The binder, an antibody Fv, covered a largely helical face of an ABM domain-containing protein from Actinomycetota, along with the neighbouring loop and strand. This surface mixed charged side chains with nonpolar patches rich in proline.

Target: MHPNGGTARYPRDRYKEDAMAEPVVVSIMEFSGNPDEVLGKMKGVDELASRKASEYGGISSTVVKTDDGVMIINFWDSEDGRHRMGDDPEIRQAIQDAGMPPPNAKGYEVIQHQTA

Starting design: VH: QVQLQQSDAELVKPGASVKISCKASGYIFDDFLMHWVKQKPEQGLEWIGYILFSTGKTKYNEKFKGKATLTADKSSSTAYMQLNSLTSEDSAVYFCKMGTMPYWGQGTTLTVSS VL: DIVMTQSQKFMSTSLGNRVSVTCKASQNLKKSVAWFQQKPGQSPKTLIYSASKRLSGVPDRFTGSGSGTDFTLTINNVQSEDLAEYFCQQILDINLTFGGGTKLEIK

Predicted starting complex, target first:
């Protein structure tokens, strides 16, 4: 879910939210386990994660169910913001408190991003 | 919670090299940065550089290029900093720090004495 | 590079007083500042994250405030165990930079 990312518009102090954000990096996070169980646990983290991602320059998030767990694909407007999200102590504690396994994460430079 | 455990204090002679370790334990994401910070008595904190565990990619403060070499062993969650060609100016406490997070190592005191 | 400036190197106060440690950044950090305490001979202990968010176990007499370029750590009802040096740190850029520190003495 992407409740208020880079699609917000108009006031000066909303410039960051309203800016035409080109994704700079993508992160791919994999949580191993029964997919339905992992998704259920994610409900306890979703609101905090969405709010923090907005703070750190998250553009969009796609959650995918896989045979072996859950994959989360996130686009960011900076590599620094992506690392700050991963480093955030509230996020780490919330994931742990929800009983989610620690994710395997990889980051990649975005060369081109187009939408239809 | 995350804990960072650094290797013991070192007493070395000028011209030598030393390798300081920092082992991360606890609830760890595998794509994190480990930073190193220098603190001399009565002086501020100086950032040395970081290493990204997932790729081994490093970045150095220009002041420490050639002085410090950062490496990591992802399988043991241990980061290393080697300091070369030691002089008395390298005598300091060195801290590892996990990303921009609140976790600091306990410090490793390096004394370079002739 | 982001420069963090703590203009007061030393502060002296009495038990029970309120003190404010200030930090100025060379560019807009929004709320991307942390504060940490270092007692003599000890490793740093982070008190405040994201300008105002107190970490678990940190007494509520420590408060952080500010946004943009001006940040303040306020210690209310100063206790004897607050004898320490206090540093700000920018957390916007992953290349860490620190304020020069403010040493608090308690009479």
């Amino acid at each position: 879910m992407h409740p208020n990312g880079g699609t917000a518009r108009y006031p000066r102090d909303r410039y960051k939210e309203d800016a035409m954000a080109e994704p700079v990096v993508v992160s791919i996070m994999e949580f191993s386990g029964n997919p339905d169980e992992v998704l259920g646990k994610m409900k306890g983290v979703d609101e905090l994660a969405s709010r923090k991602a907005s703070e750190y320059g998250g553009i969009s998030s796609t959650v995918v169910k896989t045979d072996d767990g859950v994959m989360i694909i996130n686009f960011w407007d900076s590599e620094d913001g992506r690392h700050r999200m991963g480093d955030d102590p509230e996020i780490r504690q919330a994931i742990q408190d929800a009983g989610m396994p620690p994710p395997n994460a990889k980051g990649y430079e975005v060369i081109q991003h187009q939408t239809a | 919670q995350v804990q960072l455990q650094q290797s013991d204090a070192e007493l070395v002679k000028p011209g030598a090299s030393v390798k300081i370790s920092c082992k991360a334990s606890g609830y760890i994401f595998d794509d994190f940065l480990m930073h190193w910070v220098k603190q001399k008595p009565e002086q501020g904190l100086e950032w040395i550089g970081y290493i990204l565990f997932s790729t081994g990619k490093t970045k150095y403060n220009e002041k420490f290029k050639g002085k410090a070499t950062l490496t990591a062993d992802k399988s043991s969650s241990t980061a290393y900093m080697q300091l070369n060609s030691l002089t008395s100016e390298d005598s300091a406490v060195y801290f590892c720090k996990m990303g921009t997070m609140p976790y600091w190592g306990q410090g490793t005191t390096l004394t370079v004495s002739s | 590079d982001i420069v963090m400036t703590q203009s007061q190197k030393f502060m002296s106060t009495s038990l029970g007083n309120r003190v404010s440690v200030t930090c100025k950044a060379s560019q807009n950090l929004k709320k991307s500042v942390a504060w940490f305490q270092q007692k003599p001979g000890q490793s740093p202990k982070t008190l405040i994250y994201s300008a105002s968010k107190r970490l678990s176990g940190v007494p509520d007499r420590f408060t952080g405030s500010g946004s943009g370029t001006d940040f303040t750590l306020t210690i209310n009802n100063v206790q004897s165990e607050d004898l320490a040096e206090y540093f700000c740190q920018q957390i916007l850029d992953i290349n860490l930079t620190f304020g020069g520190g403010t040493k608090l003495e308690i009479k």

All structures and effects came from computation, not from experiment. Numbering runs sequentially along each chain; H: and L: mark the binder's heavy and light chains, and unprefixed residues belong to the target.

The first mutant was L:Y49G, at a framework tyrosine that rested against P89. Its predicted affinity fell sharply from that of the starting design, and no reliable complex emerged. Glycine probably left the proline without the flat ring that had covered it.

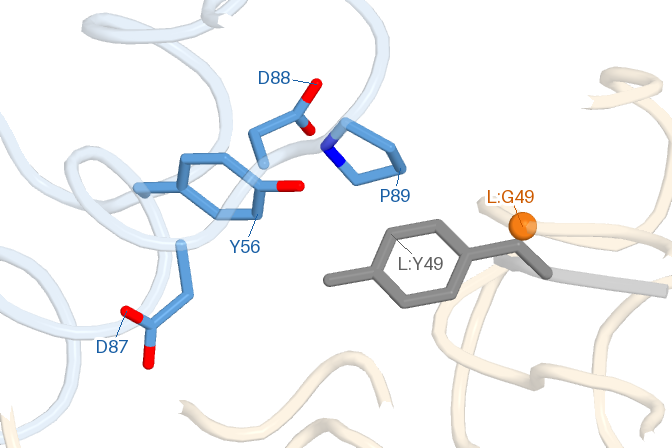
L:Y49G near Y56, D87, D88 and P89, with the old side chain gray, the new one orange and target residues blue. The close-ups each come from a single predicted structure, whose polar contacts are dashed; the description keeps to bonds found in a majority of the models.

H:D31L and H:G99N came together. In CDR-H1, H:D31 formed a salt bridge with R82 and touched A105; in CDR-H3, H:G99 grazed D87. Binding probably deteriorated greatly, and no arrangement could be trusted. Lost charge pairing or crowding at the glycine could have been responsible.

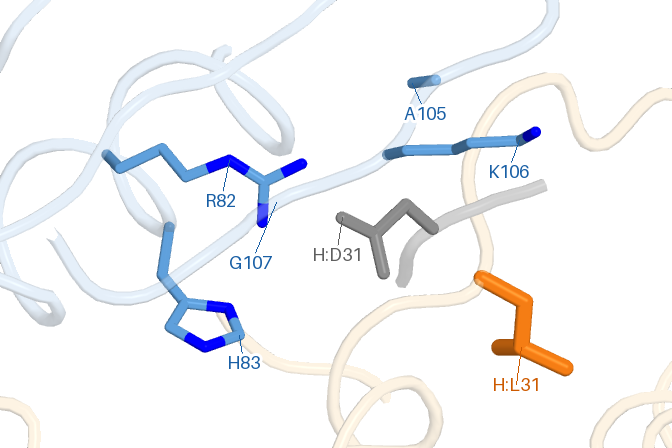
H:D31L beside R82, H83 and A105.

H:Y27L replaced a CDR-H1 tyrosine that lay against I95, Q96 and P102 and hydrogen-bonded to the backbone of M100 and P101. Predicted recognition was far poorer than in the running best, with no dependable binding mode. Leucine kept the hydrophobicity, so the broad ring or its hydroxyl seemed to matter.

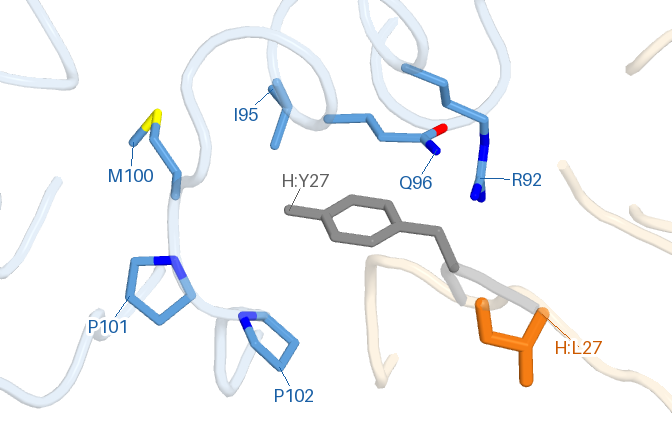
H:Y27L among I95, Q96, M100, P101 and P102.

H:D31R reversed the charge of the aspartate paired with R82. The binder was now predicted to bind much less readily and could not be placed with confidence. A long cation facing another arginine presumably turned attraction into repulsion.

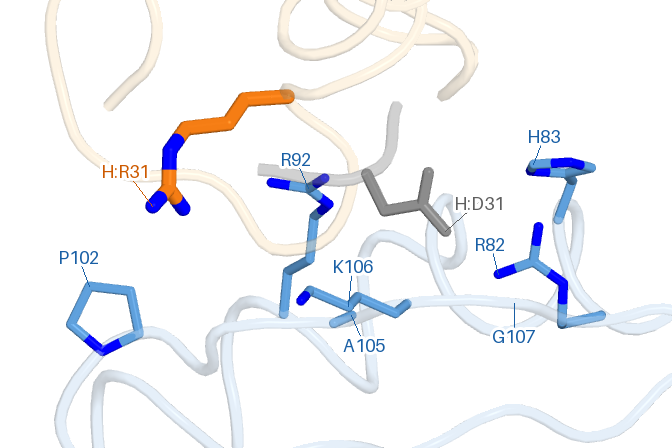
H:D31R, laid onto the earlier design's pose, near R82 and A105.

Next, H:L33F changed a CDR-H1 leucine touching H83, while L:Y49N changed the tyrosine against P89. With both introduced, computed affinity fell steeply and the docking was uncertain. Asparagine, like glycine, offered P89 no ring, although the bulkier phenylalanine may also have contributed.

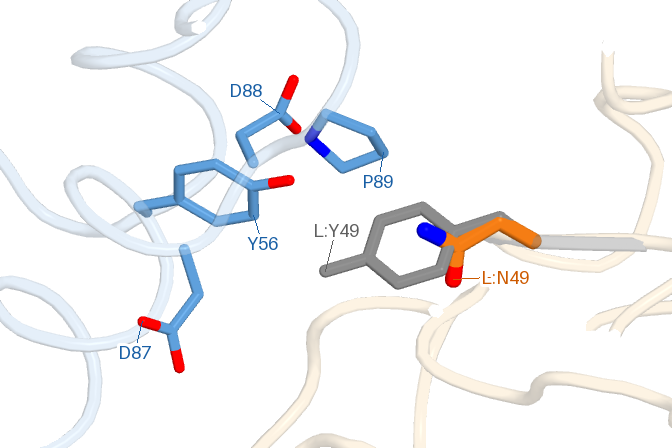
L:Y49N, laid onto the earlier design's pose, near D88 and P89.

H:P102E altered a CDR-H3 proline that also touched P89. The binder was expected to hold the target more tightly than the starting design did, and this mutant became the running best. The glutamate formed a salt bridge with R92, L:Y49 gained a hydrogen bond to E90, and L:L55 met P89. The likely benefit was a new charge pair with P89 still covered.

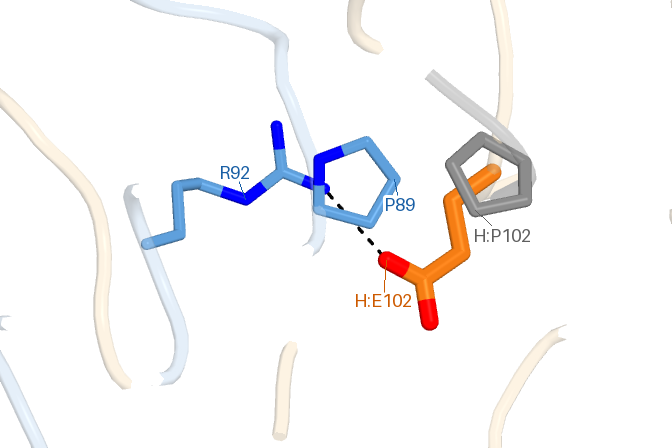
H:P102E beside P89 and R92.

H:D30N was combined with L:D93P. In CDR-H1, H:D30 touched N104 and hydrogen-bonded to the A105 backbone; in CDR-L3, L:D93 sat near the like-charged D80. Predicted affinity stayed about level, and neither substitution was retained. The asparagine added a hydrogen bond to N104, while the proline only brushed D80. R84 gained contacts with H:M101 and L:S50 but lost backbone hydrogen bonds from L:I91 and L:L92, so gains and losses may have cancelled.

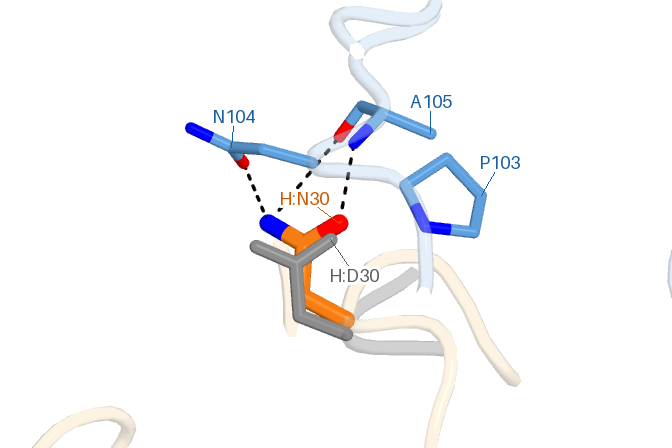
H:D30N beside P103, N104 and A105.

H:D31Y and H:E102S replaced the acidic partners of R82 and R92, respectively. Binding probably deteriorated severely, and no credible complex was obtained. Neither replacement could form a salt bridge, a plausible cause, though their shares could not be separated.

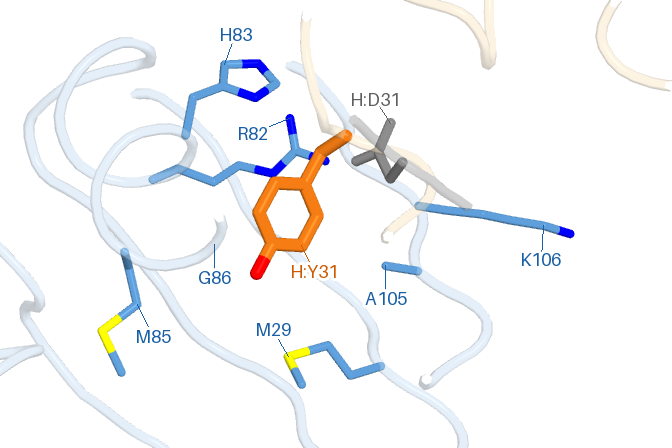
H:D31Y, laid onto the earlier design's pose, near R82, H83 and A105.

H:F29P removed a CDR-H1 ring nestled against R92, P102 and P103, and H:G99D changed the glycine at the edge of D87. Modelled recognition was much poorer than in the running best, with no settled placement. Proline may have emptied the nonpolar patch or distorted the loop, and aspartate may have repelled D87.

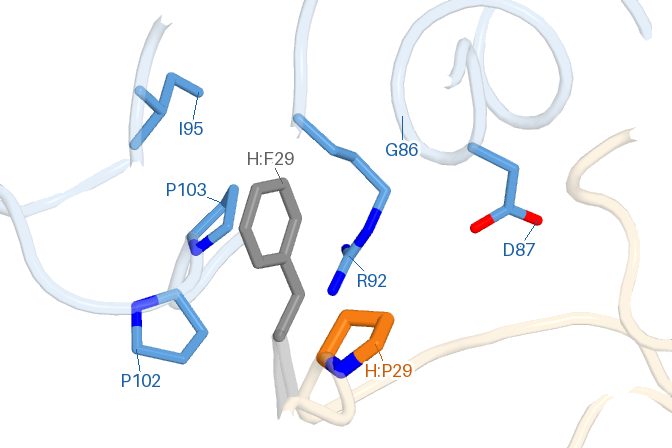
H:F29P among R92, I95, P102 and P103.

H:L33I, at the leucine against H83, came with L:K53R, at a CDR-L2 lysine that paired with E90 but lay near the positive R51 and K52. The binder was predicted to bind less readily, and the pair was dropped. Isoleucine lost H83 and merely skimmed D87, while arginine traded E90 for E55 and remained near R51. H:D30 also lost its bond to A105. Even conservative substitutions apparently disturbed the fit.

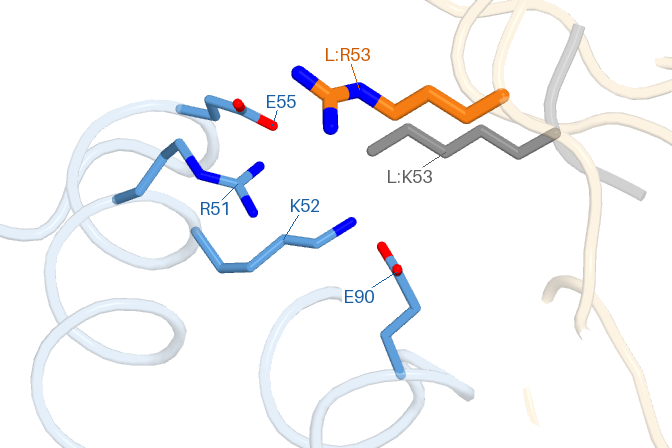
L:K53R among R51, K52, E55 and E90.

H:Y103N changed a CDR-H3 tyrosine in only marginal contact with R92. With it introduced, predicted affinity fell. Asparagine made no lasting target contact. So small a contact change explained little; the ring may have supported the binder's own loop.

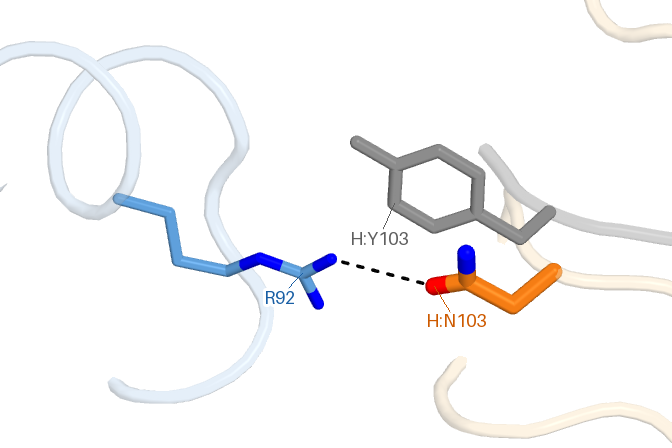
H:Y103N near R92.

H:T100H replaced a CDR-H3 threonine whose backbone hydrogen-bonded to D87, and L:S32A replaced a CDR-L1 serine that by then scarcely reached R84. The modelled binder held on more tightly, making this the running best. Histidine kept the backbone bond, added another hydrogen bond to D87 and lay against H83, R84 and D87, whereas alanine remained peripheral. H:M101 also reached R84, though L:L55 lost P89 and L:L92 its bond to R84. The larger polar ring was a likely contributor, but neither substitution was tried alone.

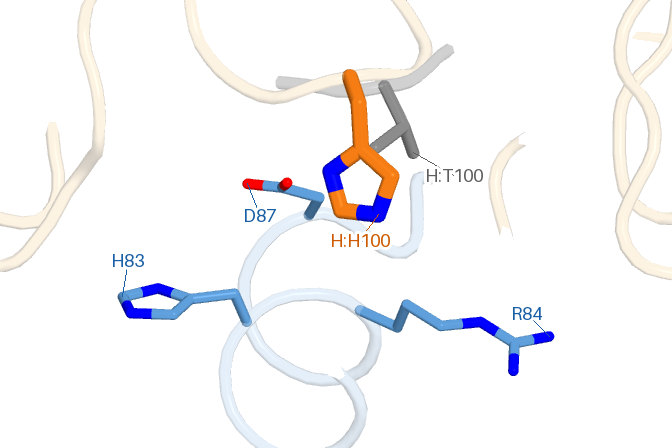
H:T100H beside H83, R84 and D87.

H:D30N then returned by itself, at the aspartate touching N104 and bonded to the A105 backbone. Predicted affinity rose, and the substitution was carried forward. The amide preserved both contacts and added a hydrogen bond to N104, probably because it could donate as well as accept. Its earlier level result might have reflected L:D93P or the different background.

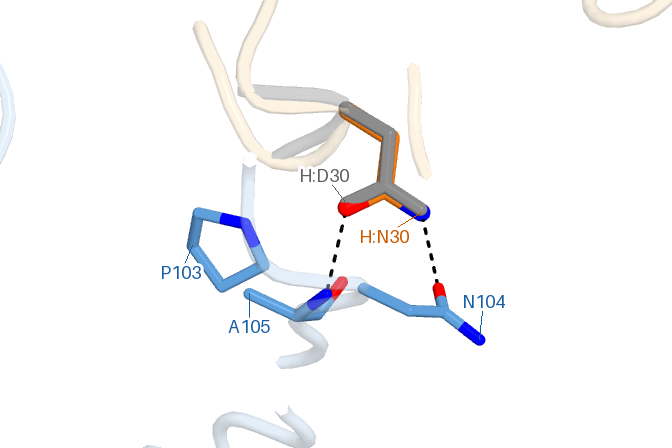
H:D30N on the updated binder, beside P103, N104 and A105.

H:L52V shortened a CDR-H2 leucine that lightly touched H83. Binding probably deteriorated, and leucine stayed. Valine had no persistent target contact, and new hydrogen bonds from H:Y27 and L:Y49 evidently did not compensate. The contacts left the decline largely unexplained.

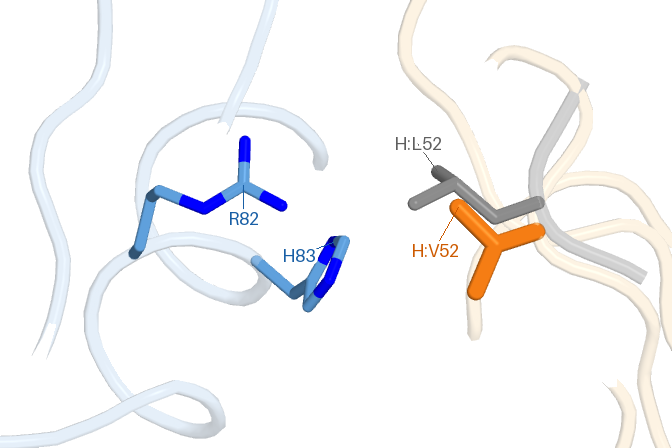
H:L52V near R82 and H83.

H:D31W and H:L52Y put aromatic rings in place of the R82 partner and the leucine beside H83. Predicted recognition was far poorer than in the running best, and the complex was unresolved. Like every replacement of H:D31, tryptophan removed the negative charge and added bulk; the tyrosine's effect remained unknown.

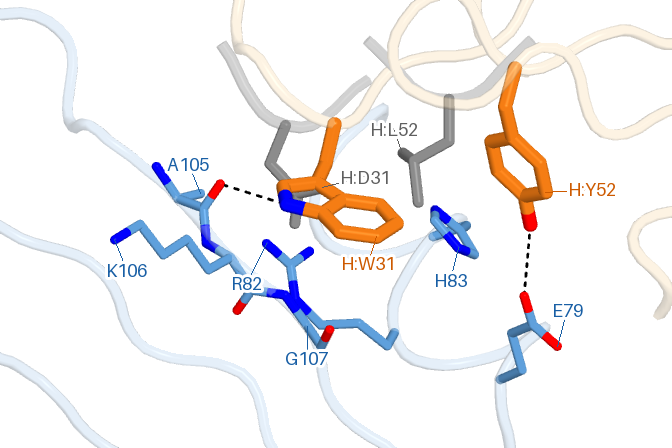
H:D31W and H:L52Y near E79, R82, H83 and A105.

H:S54V changed a CDR-H2 serine with no stable target contact, and L:D93K reversed the charge next to D80. The binder was now predicted to bind more readily, and both were kept. Valine leaned against K106, lysine formed a salt bridge with D80, and L:I94 reached E79. Replacing repulsion with attraction and adding nonpolar contact could each have helped.

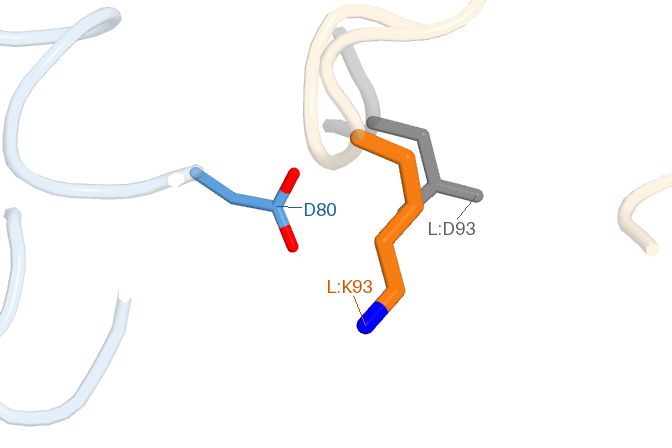
L:D93K beside D80.

This last mutant was the best overall, combining H:D30N, H:S54V, H:T100H, H:P102E, L:S32A and L:D93K. Its interface was modelled with confidence, and its predicted binding was far better than at the start.

Final design: VH: QVQLQQSDAELVKPGASVKISCKASGYIFNDFLMHWVKQKPEQGLEWIGYILFVTGKTKYNEKFKGKATLTADKSSSTAYMQLNSLTSEDSAVYFCKMGHMEYWGQGTTLTVSS VL: DIVMTQSQKFMSTSLGNRVSVTCKASQNLKKAVAWFQQKPGQSPKTLIYSASKRLSGVPDRFTGSGSGTDFTLTINNVQSEDLAEYFCQQILKINLTFGGGTKLEIK

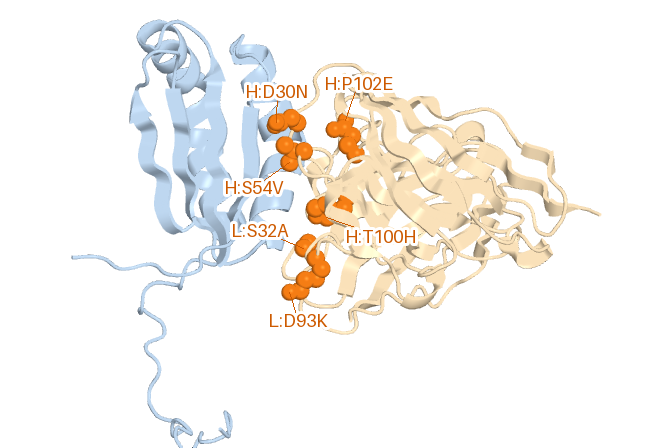
The final complex, with the target pale blue, the binder pale orange and side chains that differ from the start as orange spheres.

Overall, the predictions favored a short acid at H:31 for R82, tyrosine at H:27 for the stretch from Q96 to P102, and tyrosine at L:49 over P89. An amide at H:30 suited N104. Glutamate at H:102 helped when introduced, although its salt bridge with R92 was not among the final contacts. On evidence from paired substitutions only, the predictions also favored phenylalanine at H:29, leucine at H:33, histidine at H:100 for D87, valine at H:54 for K106, and lysines at L:53 and L:93 for E90 and D80. They argued against bulky or positive residues facing R82, removing aromatic rings from the target's prolines, and trimming H:L52 or H:Y103 merely because their contacts looked slight.